Client: The target is a cytoplasmic protein from Thalassospira xianhensis.

Target sequence: MQNIESPWTTASLKTAFEESSLIDSEEFKVEIVDGASPVLKVTANEFGDIELYVSVVEEQILTSVLLCKRSDIAEQAELEGMMLRNHKTILPLSAFGITTVAGEEWYEIFGAMSARSPISAFVTEVRTIANNAVEVVTELLADLMVQQAA

Starting minibinder: MSMYESRARLLKTMFRFILRLVKYLERRGNLTEEIEEKFEELKELVEEFVNNPDMSPEEQKELFEETVDVFKELIKLIKEVRKEAKEEERRQ

Modelled complex:
């Protein structure tokens, strides 16, 4: 009997996620995004249709939500300092980061977990990051808007 | 980047997230008249800000502050509805 110690690929992770009894029908929509490296686009219908991007790179599952372009923020250093000081406390199972998409830097929330993790851990990761994204929009960015009003 | 441009981009980014949340509430049958009305108010203010780059600095600041206040109220309403929906789910 094959156990879960075999690492997921992007394709096998998609299948296991879609077939999991741990998610409700219509809770998520999952698509493969074609490219040089396959990526899953997971739409979290219970979290305002937020889109998460999931890839397996070597031994890691990387899950990401893009928040906003770095160039859209006036006080970048202040925001980045706040993120680094606080993400351990306010972002369960995830962290803030900066990633490049099509030549532009974006702030993101991302998580990294072992590609050998059970599917239940991945389901938890996806839900947690989706909820974290909603919380960040409603709490942190709202506070930043108030600061920029001054 | 100018203060106007920075503010305009931030408002557009926040509006995109709020639009997604409002559409989610509508699809789930949880869109209240109060949220819908506040959302339309927000939309008009964001459009006014974005379509008037030549506002005086004082006009820009006043409009931005008004728009931020509407964002905050709308977020509060959305959070209340999400909290109630989660409590109902637990009871089932």
């Amino acid at each position: 009997m094959q156990n879960i110690e075999s690492p997921w690929t992007t394709a096998s992770l998609k299948t296991a996620f879609e077939e999991s009894s741990l998610i409700d029908s219509e809770e998520f929509k999952v698509e493969i995004v074609d490219g040089a490296s396959p990526v899953l686009k997971v739409t979290a219908n219970e979290f305002g249709d937020i889109e998460l991007y999931v890839s397996v790179v070597e031994e890691q599952i990387l899950t990401s939500v893009l928040l906003c372009k770095r160039s859209d923020i006036a006080e970048q250093a202040e925001l980045e300092g706040m993120m680094l000081r606080n993400h351990k406390t306010i972002l369960p199972l995830s962290a803030f980061g900066i990633t490049t998409v099509a030549g532009e830097e974006w702030y993101e929330i991302f998580g990294a977990m072992s590609a050998r993790s059970p599917i239940s851990a991945f389901v938890t990761e996806v839900r947690t990051i989706a909820n974290n994204a909603v919380e960040v929009v409603t709490e942190l960015l709202a506070d930043l808007m108030v600061q920029q009003a001054a | 980047m100018s203060m106007y441009e920075s503010r305009a981009r931030l408002l557009k980014t926040m509006f995109r997230f709020i639009l997604r949340l409002v559409k989610y509430l509508e699809r789930r049958g949880n869109l209240t008249e109060e949220i819908e009305e506040k959302f339309e108010e927000l939309k008009e203010l964001v459009e006014e800000f974005v379509n008037n780059p030549d506002m005086s600095p004082e006009e820009q600041k006043e409009l931005f502050e008004e728009t931020v206040d509407v964002f905050k109220e709308l977020i509060k309403l959305i959070k209340e509805v999400r909290k109630e929906a989660k409590e109902e789910e637990r009871r089932q």

Consultant: Every structure and binding outcome discussed here is computed by a prediction model, not measured.

Client: The starting binder is our template, and it has no reliable docking position, so R82 in its third helix has no known partner. Is my colleague right that R82→L is predicted to bind more poorly?

Consultant: Yes, predicted binding is weaker. This design also lacks a reliable position, so contacts cannot explain the drop. The template stays.

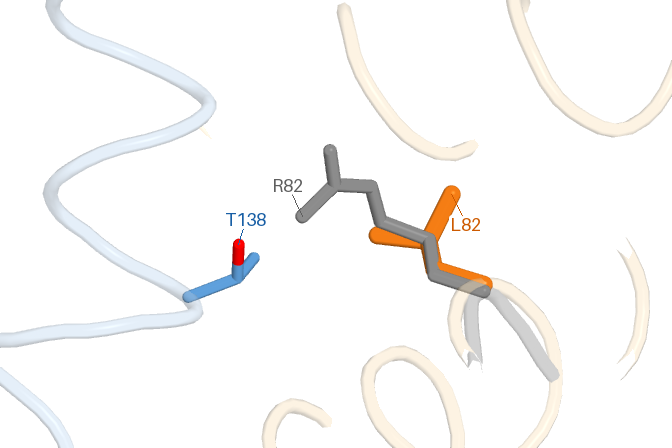
R82→L near target T138, with the old binder overlaid on the new pose; close-ups show the old side chain gray, the new one orange and target residues blue. Dashes in these pictures mark polar contacts in a single prediction; only those that persist from model to model count as bonds in the text.

Client: L21, in the binder's first helix, has no established contacts either. Which way does predicted affinity move with L21→N?

Consultant: It stays about level. Exchanging a hydrophobic side chain for a small polar one leaves the docking just as uncertain, and the replacement is dropped.

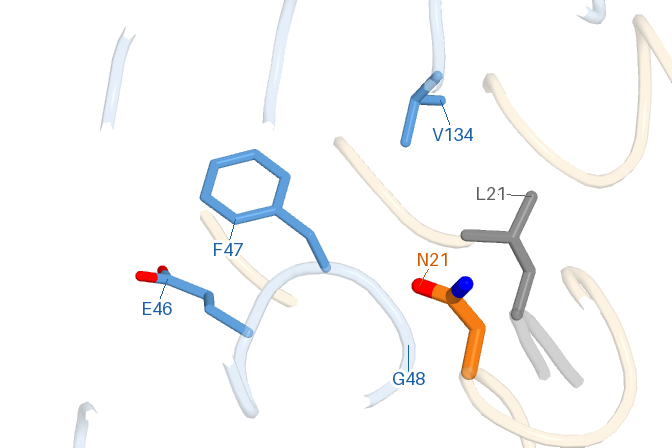
L21→N with target E46, F47, G48 and V134.

Client: Binder Y24, on the same helix, is likewise unplaced. True or false: Y24→H would favor binding in the model.

Consultant: False; predicted binding is essentially unaffected. The smaller, more polar ring yields no dependable complex, so we keep the tyrosine.

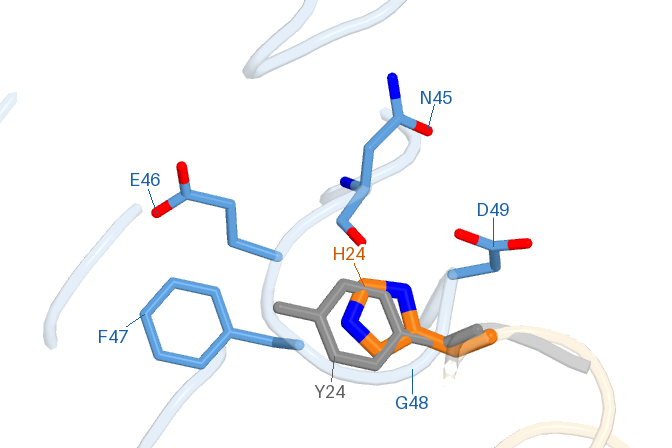
Y24→H with target residues N45 through D49.

Client: K79, in the binder's third helix, has no known partner. Is K79→R predicted to be deleterious?

Consultant: No, it comes out neutral. The positive charge is preserved and the binder still finds no convincing position. The template is unchanged.

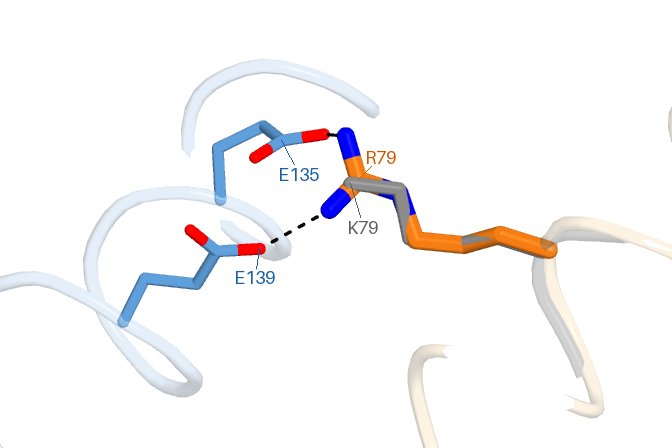
K79→R near target E135 and E139, with the old binder overlaid on the new pose.

Client: Take F17→W + K23→R + E65→L, two replacements in the first helix and one in the third, all at residues without established contacts. My colleague expects poorer predicted binding. Is that so?

Consultant: No, predicted binding is far stronger, and the binder now docks convincingly. Its W17 lies against target I50, V65, L67, A133 and V137 and hydrogen bonds to the backbone of target L67. Binder R23 rests on target G48, and binder L65 on target A149. Tryptophan plausibly suits this hydrophobic patch, but this design alone cannot divide the credit. All three replacements enter the template.

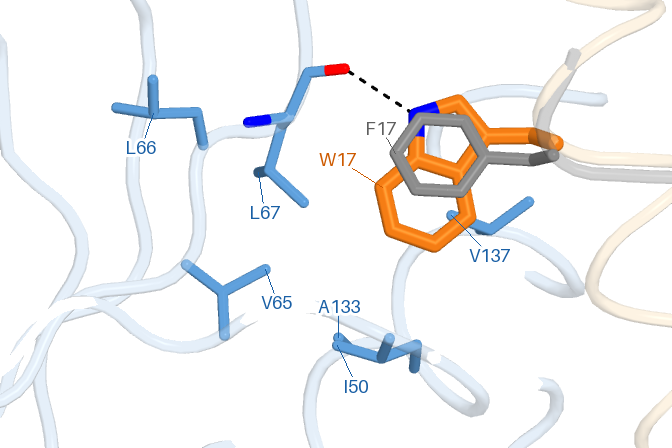
F17→W with target I50, V65, L66, L67, A133 and V137.

Client: Binder R23 now leans on target G48. Where does R23→P take the predicted affinity?

Consultant: Downward. Proline only grazes target G48, and binder L21 loses its contact with target V134. Proline also lacks the backbone NH that a helix uses for hydrogen bonding, so both lost reach and helix strain may contribute. R23 stays.

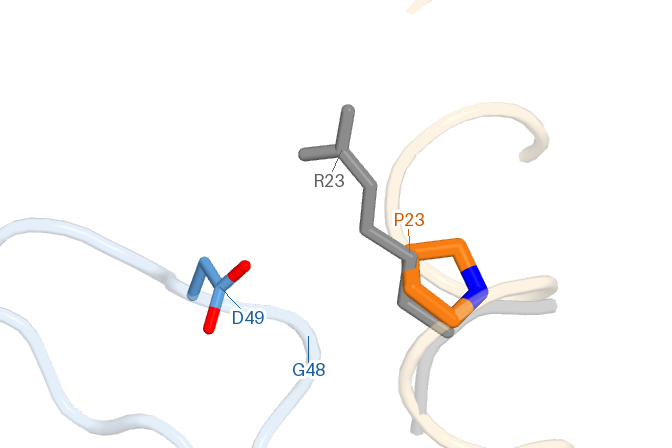
R23→P with target G48 and D49.

Client: Binder W17 covers that hydrophobic patch and bonds to the target's L67 backbone. True or false: the reversal W17→F would favor predicted binding.

Consultant: False; it is predicted to disfavor binding severely. Reliable docking disappears even with binder R23 and L65 present, which shows that this template depends on the tryptophan. Phenylalanine is smaller and has no ring NH to donate a hydrogen bond, so W17 probably anchors through both bulk and bonding. We retain it.

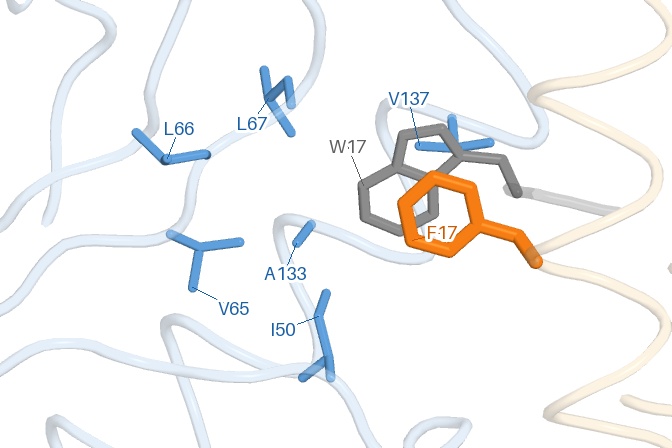
W17→F with target I50, V65, L66, L67, A133 and V137.

Client: Back to binder R23 and its contact with target G48. Is R23→Q deleterious in the model?

Consultant: Yes, predicted binding weakens. Glutamine makes no lasting contact, and binder Y24 loses target V134. Since glutamine is comfortable in helices, strain cannot account for both results here. Arginine's length, or its charge near target D49, is a likelier common factor, and it remains in the template.

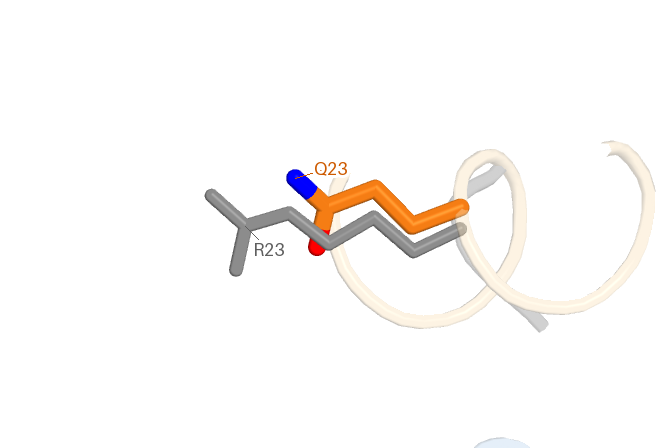
R23→Q, with the old binder overlaid on the new pose and no target residue close enough to draw.

Client: Binder K79 lies against target T138 and E139 and forms a salt bridge with the latter. Is my colleague right to expect poorer computed binding from K79→H?

Consultant: No, computed binding is comparable. Histidine holds no steady contact, so that salt bridge appears dispensable, perhaps because an exposed charge pair gains little over contact with water. With no improvement, we keep K79.

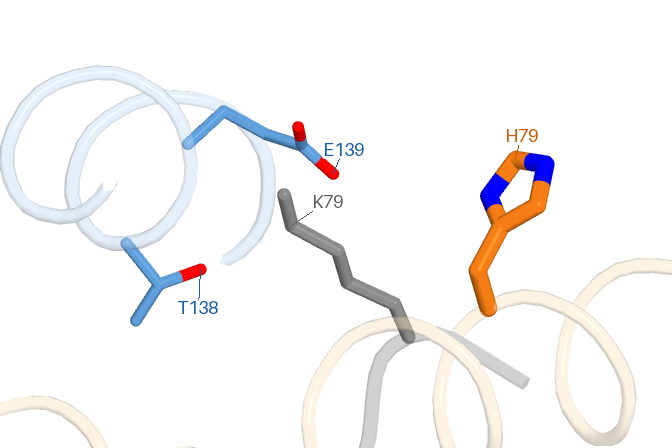
K79→H with target T138 and E139.

Client: L11, in the binder's first helix, only brushes target M145. In which direction does L11→I move predicted affinity?

Consultant: Neither up nor down to any real extent. Isoleucine brushes the same methionine, and a marginal position probably has little preference between two similar side chains. The template stands.

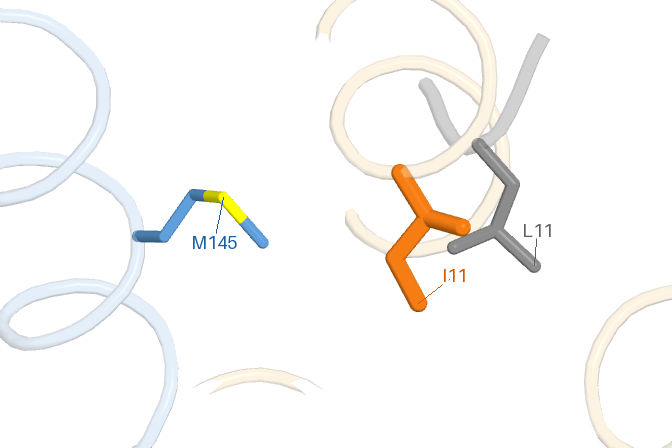
L11→I with target M145.

Client: K86, near the end of the binder's third helix, forms a salt bridge with target E135. True or false: K86→Y is predicted to favor binding.

Consultant: False; it is predicted to disfavor it. Tyrosine gives up the charge pair and finds no stable partner. Positive charge seems useful opposite this acidic part of the target, although position 79 shows that salt bridges are not all equally valuable. K86 stays.

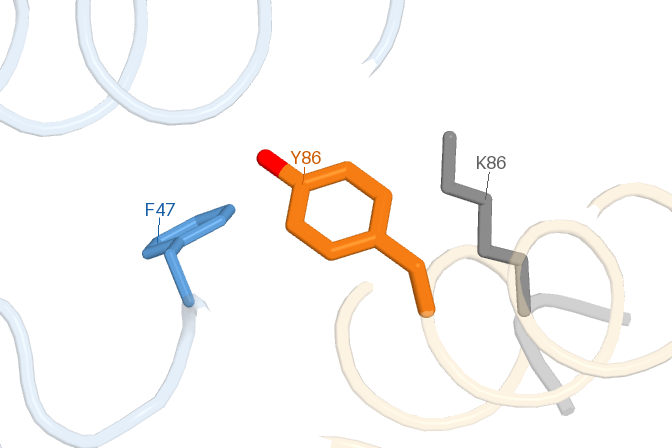
K86→Y with target F47.

Client: R20, about one helical turn from the binder's W17, makes only glancing contact with target G48 and I50. Is R20→L predicted to be deleterious?

Consultant: No, the model finds it highly advantageous. Leucine sits firmly against both residues. Meanwhile binder W17 trades its packing against target I50 and L67 for target C68, L141 and A142. A compact hydrophobic side chain likely suits this nonpolar spot better than a charged one, and may let the tryptophan settle more favorably. This design becomes the template.

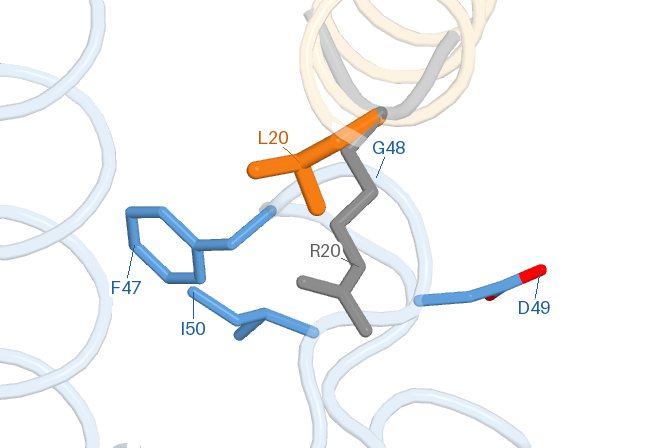
R20→L with target F47, G48, D49 and I50.

Client: Next is R9→Y + V68→S + F71→Q. Binder R9, in the first helix, hydrogen bonds to target S71 and pairs with D72 and E104, though it is near the target's positive K69. In the third helix, binder V68 touches target A149, and binder F71 touches target A142 and V146. Does this bind more poorly in the model, as my colleague thinks?

Consultant: Yes, much more poorly. Binder Y9 merely rests on target D72, without the hydrogen bond or salt bridges. Binder S68 just skims target V146, while binder Q71 keeps V146 but loses A142. Binder W17 also slips back toward its earlier partners. Lost charge pairing and polar groups on a hydrophobic surface could both matter, but no single replacement can be blamed. None is kept.

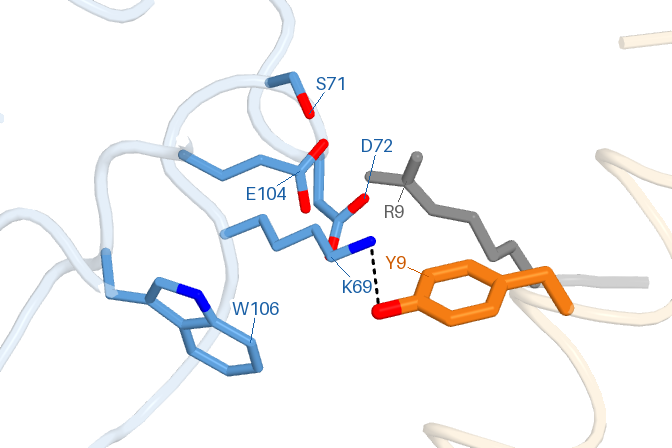
R9→Y with target K69, S71, D72, E104 and W106.

Client: R27, late in the binder's first helix, hydrogen bonds to the backbone of target N45 and forms a salt bridge with target D49. What does R27→H do to predicted affinity?

Consultant: It lowers it. Histidine makes neither bond and scarcely reaches target N45, and neighboring binder R28 loses its hydrogen bond to the target's E46 backbone. Shorter and mostly uncharged, histidine is probably a poor match for this acidic loop region. We keep R27.

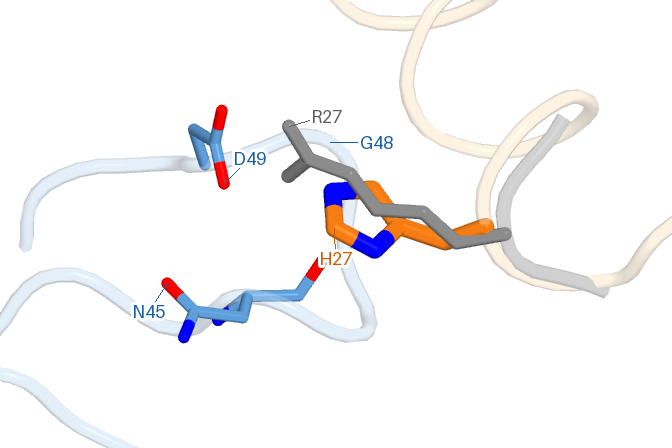
R27→H with target N45, G48 and D49.

Client: Binder R27 and R28 make those bonds, and F64 in the third helix rests on target A149. True or false: R27→N + R28→I + F64→L would favor predicted binding.

Consultant: False; predicted binding falls sharply and the binder shifts on the target. Neither N27 nor I28 holds a contact, while binder L64 touches target M145 and A149. Losing both arginines may release the target loop, consistent with the previous design, but the three effects cannot be separated. The template is unchanged.

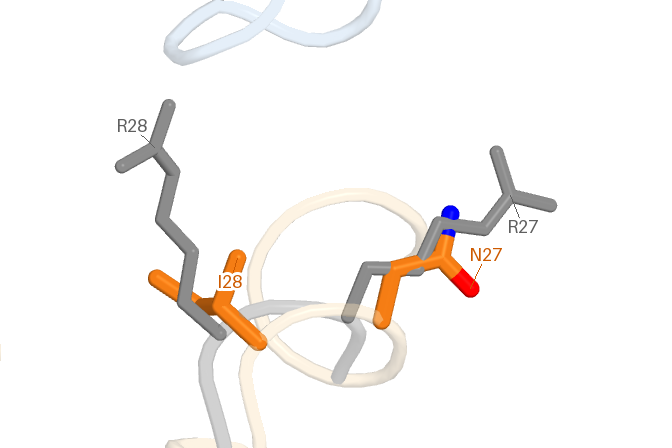
R27→N + R28→I, with the old binder overlaid on the new pose and no target residue close enough to draw.

Client: L10, in the binder's first helix, lies against target M145. Is L10→E deleterious to predicted binding?

Consultant: No, it is predicted to help. Glutamate still lies against M145, presumably through the nonpolar part of its side chain. Farther along, binder R27 leaves its bonds with target N45 and D49 for a salt bridge with target E46 and a hydrogen bond to the target's E26 backbone. These contacts do not clearly explain the gain. E10 joins the template.

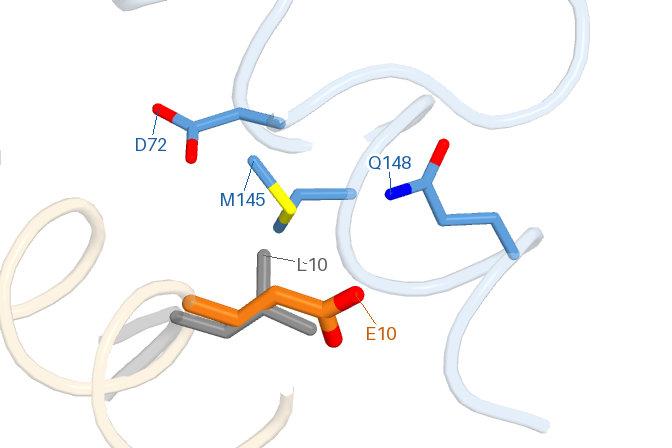
L10→E with target D72, M145 and Q148.

Client: Binder V68 now touches target V146 and A149. My colleague says V68→A should bind more poorly in the model. Is that true?

Consultant: No, predicted binding is comparable. Alanine makes only faint contact with target A149, but binder F71 picks up target M145, which may compensate. Valine's extra bulk seems inessential, though we keep it for lack of a gain.

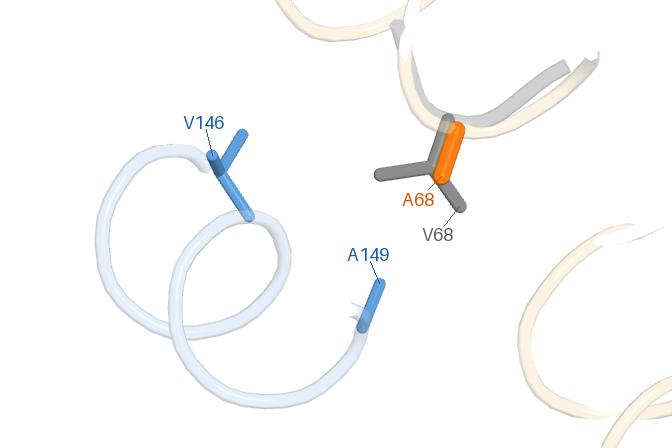
V68→A with target V146 and A149.

Client: Which design is best overall?

Consultant: The one carrying L10→E + F17→W + R20→L + K23→R + E65→L. It has a confidently modelled interface and is predicted to bind far better than the start.

Final sequence: MSMYESRARELKTMFRWILLLVRYLERRGNLTEEIEEKFEELKELVEEFVNNPDMSPEEQKELFLETVDVFKELIKLIKEVRKEAKEEERRQ

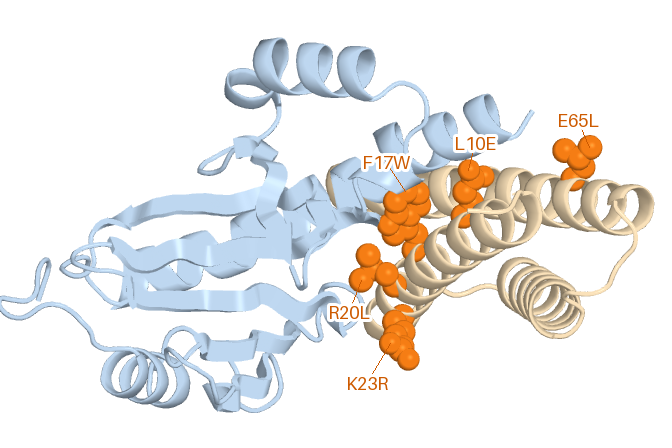
The whole final complex, with the target pale blue, the binder pale orange and side chains that differ from the start as orange spheres.

Client: What does this target want from a binder?

Consultant: The predictions favor a hydrophobic center flanked by positive charges. Binder position 17 needs tryptophan, which bonds to the target's L67 backbone and nestles among its C68, V137, L141, A142 and M145. Beside it, position 20 does much better with leucine than arginine against target G48 and I50.

Toward the target's acidic loop, the predictions favor arginine at binder positions 23 and 27, and lysine at 86 opposite target E135. Glutamate is preferred to leucine at 10, for unclear reasons. Binder R9, R28, F64 and F71 also contact the target and look worth keeping, though they were changed only in groups. Binder L65 was never tested alone and is not among the final contacts. Positions 11, 68 and 79 tolerated isoleucine, alanine and histidine, respectively.

The predictions argue against phenylalanine at 17, shorter uncharged side chains at 23 or 27, tyrosine at 86, and giving up several polar and hydrophobic contacts at once.